Changing a nanobody against nitrogen regulatory protein PII

The target was nitrogen regulatory protein PII from Sphaerochaeta, or possibly one domain of it.

Target sequence: MKKLEIIVSQAIDEDFLHDCKVLRVAQHYTKAVGVLGSGHSVPKMGDEIWPQLNNHYMIVVEDEEMEAIKRIVDNLRKTYPNEGIACFVSSVEAL

Starting nanobody, numbered sequentially along the chain: DVQLVESGGGLVQPGGSLRLSCAASESSFSGFLMAWYRQGPGEQRELVAVIASDGFTYYADSVKGRFTISRDNAKNMVYLLMSNLRPEDTAVYYCNRLSRGPWGQGTQVTVSS

Structure prediction before any mutation:
């Protein structure tokens, strides 16, 4: 199994969920709302702090579903080049 | 401003085949997930198939094994090869970026015995 950690700007969060529903992926997730982070748009200001709010998703999926979700993320980056979305993948075992 | 043009629909017998085409502008096509949708009479528009710029595909369960989506990135074209058509495949078929407006006119597919 794969664990996806997705950090998405609140501005495009609804689009992320919509695209997942349309492709019938990521139907089960844990979501933390209103998290802080650094590293995307804020580095242009000279410090490493992210000034905007994000949401953080944790999603455990099989490999085929993970590939679909990665392409949703890539598509959203292209659709909204001024908004942040990141996806980190690790291998996990459910106990 | 028309950015998507669907074509290739028509009347066909059950079990028949059709190939739909979608001509898109570069701004509606390049690098995006492209999709075919369909809308039957009195129904909501539903996803049929999706294709990524690298060729990775997704299909609705109702069409898996019968329909094939493809794209030509050099020509900004998306295609849907429909085989073994059934009366329930009767719909207007639309091409677009994944879940994004605006929509084209669509192309009518009618499967009737």
């Amino acid at each position: 199994m794969k664990k996806l950690e997705i950090i998405v700007s609140q501005a495009i969060d609804e689009d992320f969920l919509h695209d997942c529903k349309v492709l019938r992926v990521a139907q089960h997730y844990t979501k933390a709302v209103g998290v802080l982070g650094s590293g995307h748009s804020v580095p242009k200001m000279g410090d490493e702090i992210w000034p905007q709010l994000n949401n953080h998703y944790m999603i455990v999926v099989e490999d085929e579903e993970m590939e679909a979700i990665k392409r949703i993320v890539d598509n959203l980056r292209k659709t909204y080049p001024n908004e942040g979305i990141a996806c980190f993948v690790s291998s996990v075992e459910a106990l | 401003d028309v950015q998507l043009v669907e074509s290739g629909g028509g009347l066909v017998q059950p079990g028949g085949s059709l190939r739909l085409s979608c001509a898109a502008s570069e701004s509606s096509f390049s690098g995006f997930l492209m999709a075919w949708y369909r809308q039957g009479p009195g129904e909501q528009r539903e996803l049929v198939a999706v294709i990524a710029s690298d060729g990775f595909t997704y299909y609705a369960d109702s069409v898996k094994g019968r329909f094939t989506i493809s794209r030509d990135n050099a020509k900004n074209m998306v295609y849907l090869l429909m085989s073994n058509l059934r009366p329930e495949d009767t719909a207007v078929y639309y091409c677009n970026r994944l879940s994004r407006g605006p929509w084209g006119q669509g192309t009518q597919v009618t499967v009737s015995s």

All structures and effects on binding were predicted by computer, and none was measured.

The first step changed G to P at position 31, in CDR1 of the binder, and predicted affinity stayed about level. G31 had only grazed target K78. Proline grazed both N75 and K78, while the binder's neighboring F32 lost its packing against target T79. The starting design was retained.

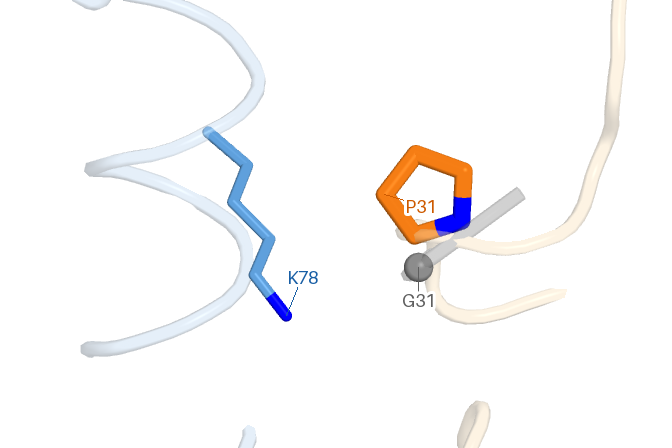
G to P at position 31 near target K78, with the old side chain in gray, the new one in orange and target residues in blue. The close-ups each come from a single predicted structure, whose polar contacts are dashed; the description keeps to bonds found in a majority of the models.

Next came S to N at position 30, also in CDR1, which was predicted to be harmless. Neither serine nor asparagine made steady contact with the target, so the larger polar group apparently had no partner to engage. Serine stayed.

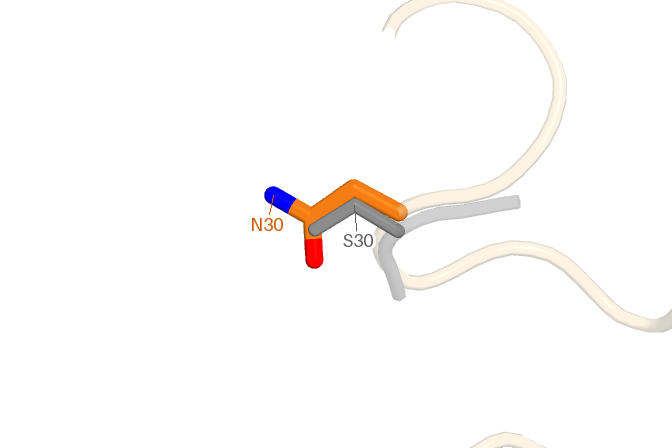
S to N at position 30, with no target residue near enough to be shown.

Changing D to E at position 54, in CDR2, was predicted to diminish binding. Both acids formed a salt bridge with target R71, so the contacts did not explain the difference. Glutamate is longer and more flexible, and it may have held the same charge pair at a greater cost. D54 was kept.

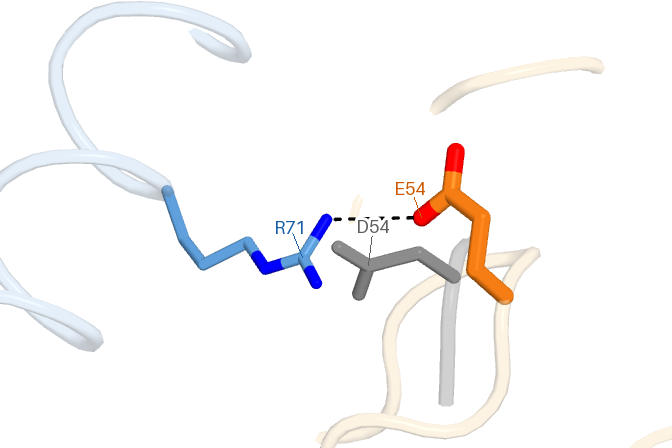
D to E at position 54, with target R71.

With R to K at position 100, in CDR3, the score hardly moved. Arginine lay at the fringe of target D15, T79 and Y80, and lysine brushed only T79 and Y80. One loosely placed positive charge seemed as good as another, and the starting design remained the best so far.

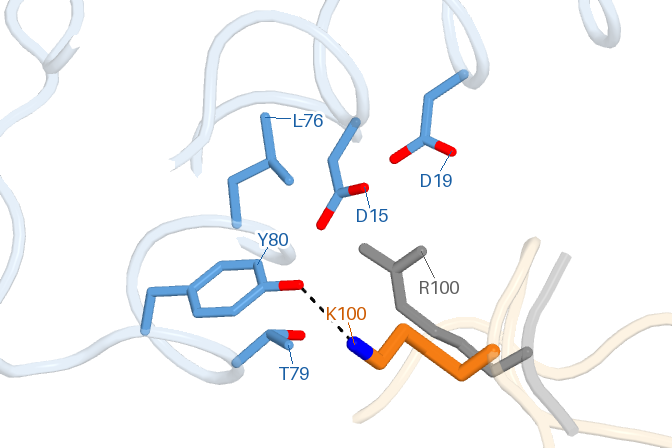
R to K at position 100, among target D15, D19, L76, T79 and Y80.

The change of F to W at position 56, in CDR2, was predicted to boost binding. Phenylalanine had packed against target E67 and R71, and tryptophan covered these and A68 as well. Long charged side chains have nonpolar stems on which a ring can rest, and the broader indole probably buried more of this helical surface. Although binder L98 lost its contact with target L23, W56 was carried forward.

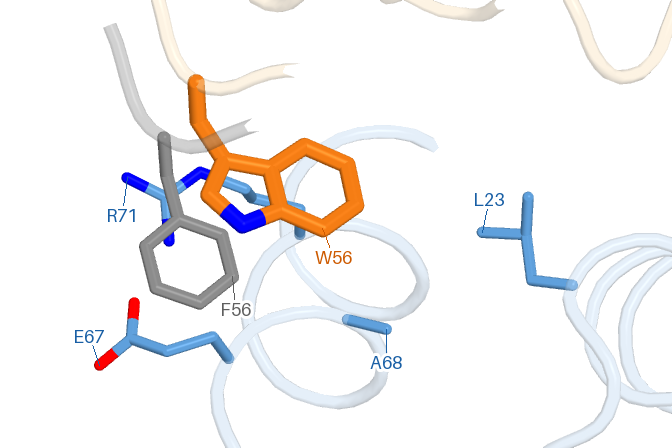
F to W at position 56, with target L23, E67, A68 and R71.

Predicted affinity rose when R was changed to L at position 100. In the model containing W56, the arginine had formed a salt bridge with target D15, packed against T79 and Y80, and hydrogen bonded to Y80. Leucine gave up all of this and settled against target H18. Exposed polar bonds compete with water and can be worth less than they appear, so a compact nonpolar contact may have been the better trade. The design with W56 and L100 became the best so far.

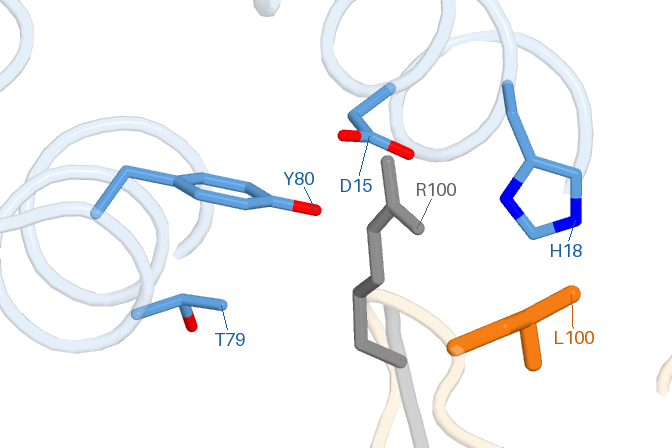
R to L at position 100, with target D15, H18, T79 and Y80.

A change of Y to M at position 58, in CDR2, proved inferior by the score. Tyrosine had both packed against target L23 and hydrogen bonded to its backbone. Methionine preserved the packing but had no hydroxyl for the bond. Elsewhere, the backbone of binder G31 bonded to target K78 and binder L98 regained target L23, yet these gains apparently could not replace the tyrosine's ring and hydroxyl. Y58 stayed.

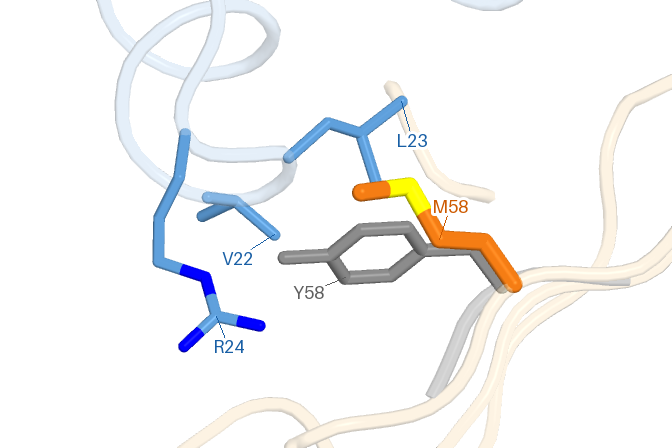
Y to M at position 58, beside target V22, L23 and R24.

Changing R to L at position 97, in CDR3, was predicted to be harmful. Arginine had made only glancing contact with target T79, and leucine made no steady contact at all. The backbone of binder L98 gained a hydrogen bond to target H18, while binder S99 lost one to target N75. These shifts suggested that R97 helped to position the loop, and it was retained.

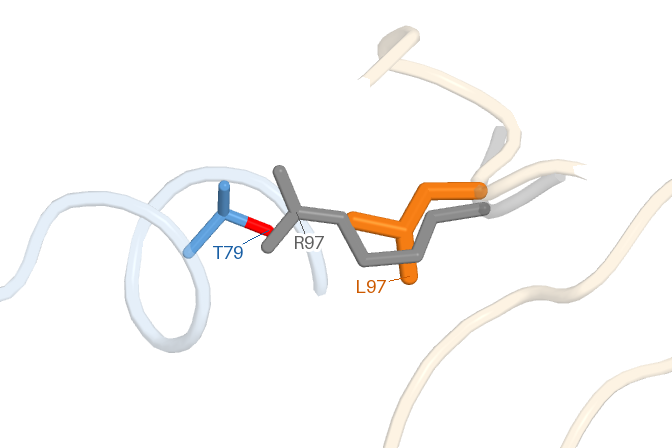
R to L at position 97, near target T79.

Predicted affinity fell sharply with L to G at position 98, in CDR3. Leucine had rested against target D19, whereas with glycine the binder could not be placed on the target with confidence. Removing the side chain probably both emptied a packing site and loosened the loop, though there were no reliable contacts to confirm this. The change was discarded.

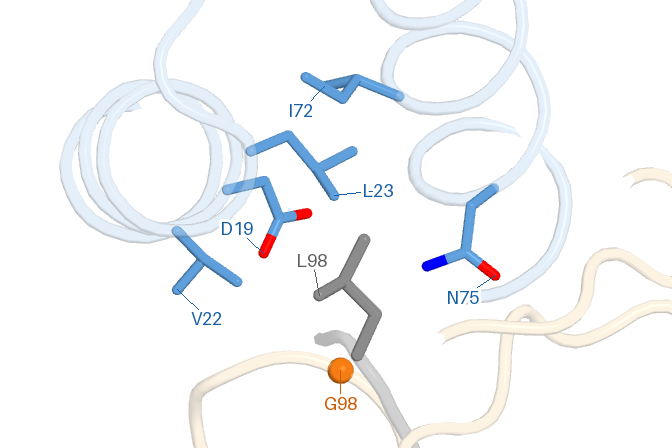
L to G at position 98, with target D19, V22, L23, I72 and N75.

The next step, G to S at position 31, made little difference to predicted binding. Serine skimmed target K78 just as glycine had. Together with the earlier proline, this suggested a tolerant position at the edge of the interface. Glycine was left in place.

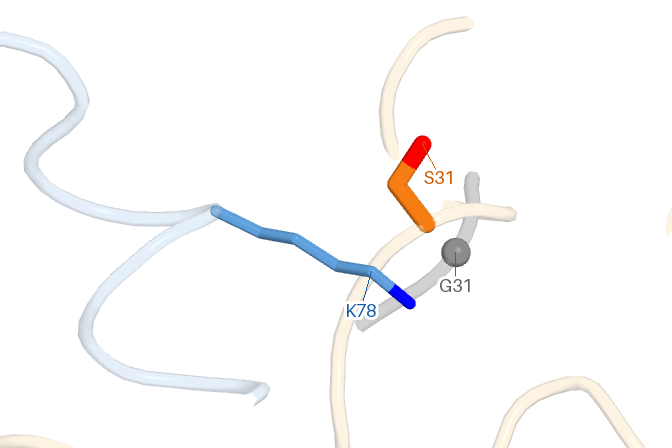
G to S at position 31, near target K78.

Changing L to R at position 98 was predicted to diminish binding greatly. Arginine might have been expected to pair with target D19, but it left that residue and only brushed T79 and Y80. Binder S99 traded its hydrogen bond to target N75 for packing on H18, and the backbone of binder G31 bonded to target K78. With target V22, L23 and I72 nearby, the site was probably too nonpolar for a long, charged side chain. L98 was kept.

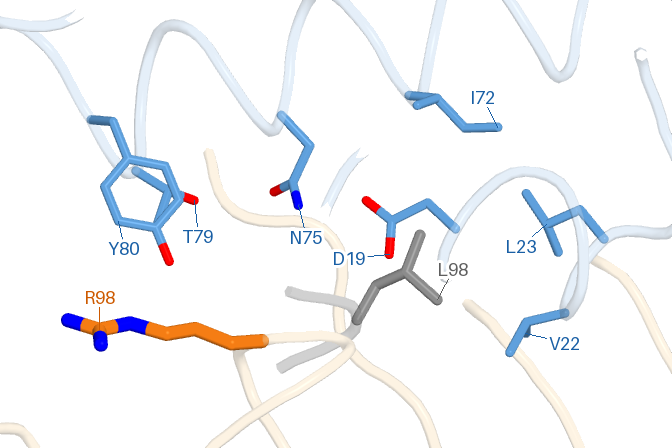
L to R at position 98, with target D19, V22, L23, I72, N75, T79 and Y80.

The design with W changed to P at position 56 was far inferior by the score. Proline still packed against target R71 but no longer reached E67 or A68, and binder Y58 lost its hydrogen bond to the target L23 backbone. New contacts, from binder A52 to target R71 and from the binder Y59 backbone to target R24, did not compensate. Proline likely covered too little surface and may also have distorted CDR2, so W56 stayed.

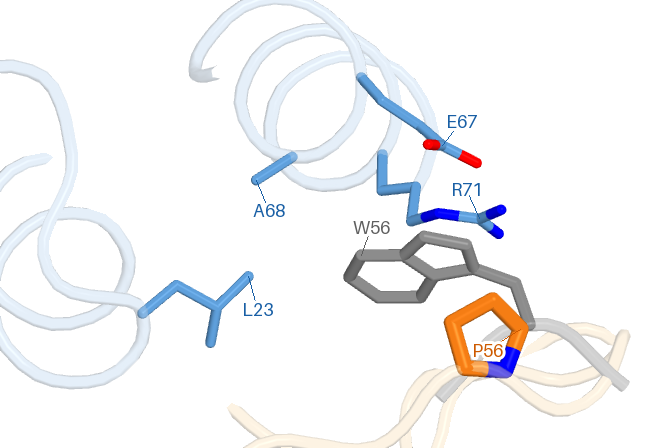
W to P at position 56, with target L23, E67, A68 and R71.

A change of L to F at position 98 left predicted affinity about where it was. The ring kept the contact with target D19 and extended to V22 and L23, and binder A52 came to rest on target R71. However, binder S99 lost its bond to target N75, and binder L100 left target H18. The extra packing seemed to be offset by disturbance to the rest of CDR3, and leucine was retained.

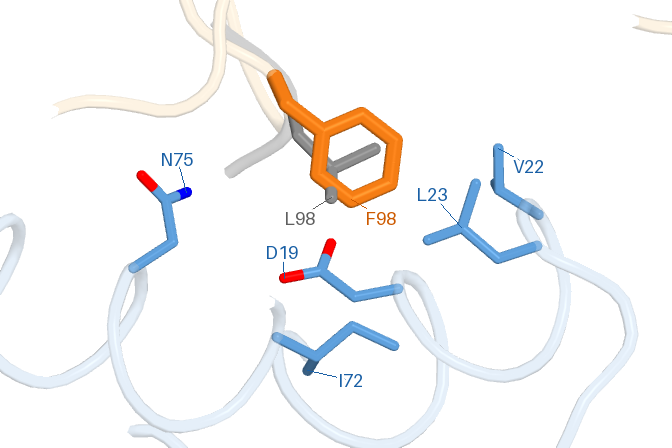
L to F at position 98, with target D19, V22, L23, I72 and N75.

Changing F to D at position 32, in CDR1, was predicted to be helpful. The direct contacts did not explain why: phenylalanine had packed against target K78 and T79, while aspartate lost that packing and sat close to the like charge of target D74. Binder R97, however, now packed against T79, so removing the ring may have made room for it. D32 joined W56 and L100 in the best design so far.

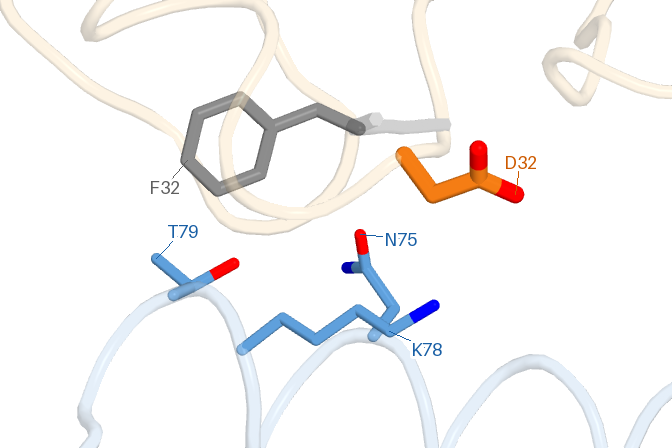
F to D at position 32, with target N75, K78 and T79.

With D to H at position 32, predicted affinity fell. Histidine removed the like-charge pairing with target D74, and it both packed against and hydrogen bonded to target T79. Binder S99 also reached T79, but binder R97 lost its packing there. Both rings tried at this position had thus occupied T79 and fared worse than aspartate, which suggested that a small acid suited the surrounding loops better. D32 was kept.

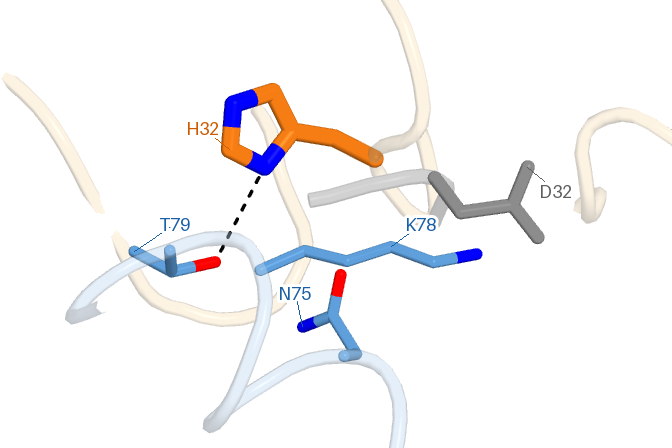
D to H at position 32, with target N75, K78 and T79.

The change of L to F at position 98 was then repeated on the design containing D32, where it was predicted to be very harmful. As before, phenylalanine packed against target D19, V22 and L23. This time binder V50 lost target L23, binder L100 reached target E14 and D15, and binder D32 formed a salt bridge with target R71. The ring may have forced a less favorable seating of the binder, though the contacts did not account for so large a drop. A change tolerated beside F32 was costly beside D32, and L98 stayed.

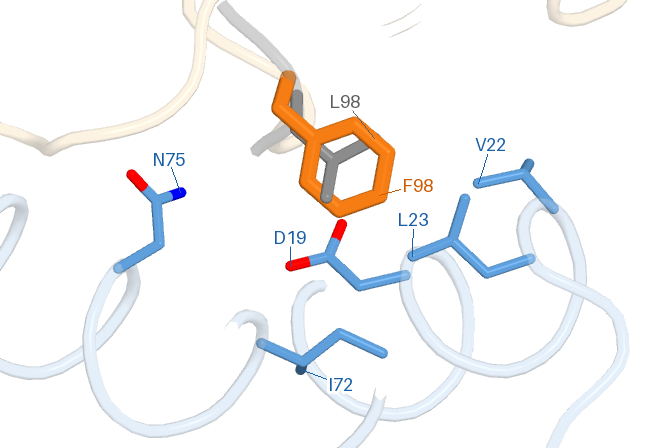
L to F at position 98 in the design containing D32, with target D19, V22, L23, I72 and N75.

Likewise repeated with D32 present, L to R at position 98 made predicted affinity fall steeply. Where leucine had packed against target D19, arginine yielded no trustworthy arrangement of the complex. The result agreed with the idea that this site disfavored a long, charged residue, and the change was dropped.

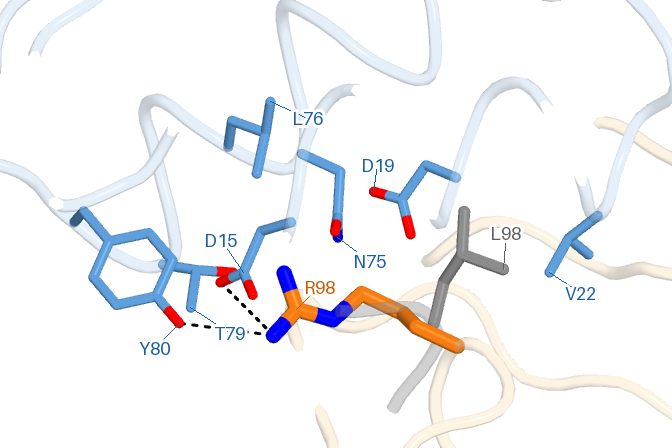
L to R at position 98 in the design containing D32, with target D15, D19, V22, N75, L76, T79 and Y80.

Changing L to Q at position 33, in CDR1, was predicted to diminish binding severely. Leucine had packed against target R71 and N75, with its backbone hydrogen bonded to N75. Glutamine kept the N75 contacts but replaced the packing on R71 with a bond to that residue's backbone. Binder Y37 and the L98 backbone gained bonds to target H18, while binder V50 lost target L23 and W56 lost target E67 and A68. A polar group here seemed to pull the binder out of its nonpolar contacts, so L33 was retained.

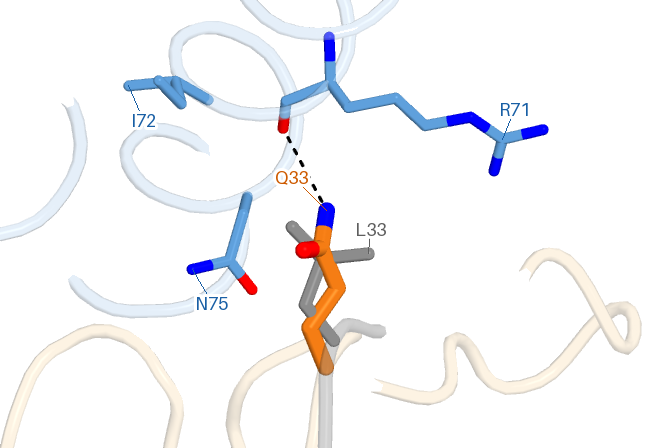
L to Q at position 33, with target R71, I72 and N75.

A change of L to S at position 98 was much inferior by the score. Serine gave up the packing on target D19 and made no steady contact of its own. Binder S99 lost its bond to target N75, and binder D32 moved away from target D74. As with glycine, a small residue apparently could not anchor CDR3, and leucine stayed.

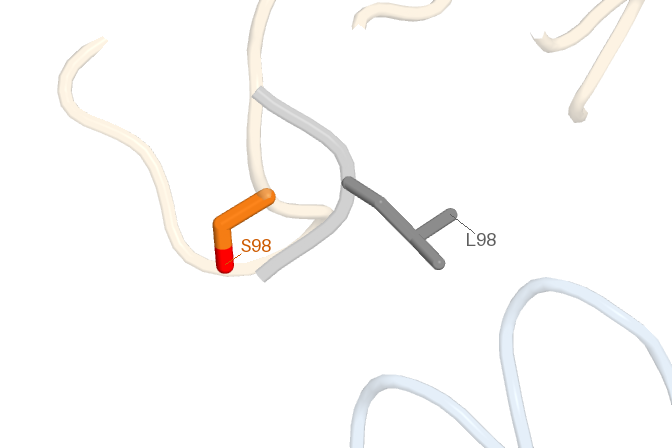
L to S at position 98, with the old binder superimposed on the new pose and no target residue near enough to be shown.

The best design overall carried F to D at position 32, F to W at position 56 and R to L at position 100. It was far superior to the start by the score, and its interface was predicted with confidence.

Final sequence: DVQLVESGGGLVQPGGSLRLSCAASESSFSGDLMAWYRQGPGEQRELVAVIASDGWTYYADSVKGRFTISRDNAKNMVYLLMSNLRPEDTAVYYCNRLSLGPWGQGTQVTVSS

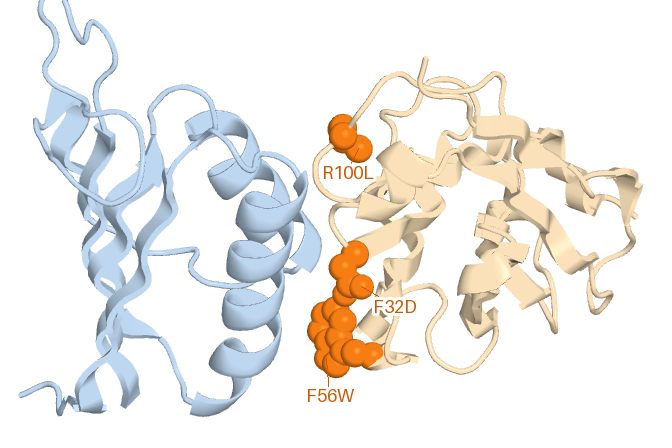
The final complex, with the target in pale blue, the binder in pale orange and the side chains that differ from the start as orange spheres.

The predictions favored a binder that laid well-fitted nonpolar side chains across the target's helices. Leucine at binder position 98, against target D19, was never bettered, and leucine at 33 packed against target R71 and N75. Position 56 favored a broad aromatic ring over target E67, A68 and R71, while position 100 favored leucine against target H18. Binder L47 covered target V22, and V50 and Y58 covered target L23, with tyrosine preferred to methionine at 58.

Around this packing, the predictions favored a short acid at binder position 54 for target R71, aspartate at 32, and arginine at 97 against target T79. Binder S99, which was never varied, hydrogen bonded to target D19 and N75. Positions 30 and 31 tolerated the changes tried. The choices to avoid were small or charged residues at 98, phenylalanine there alongside D32, glutamine at 33, proline at 56, glutamate at 54, leucine at 97 and rings at 32. Added hydrogen bonds or salt bridges did not improve predicted binding when they came at the expense of the existing packing.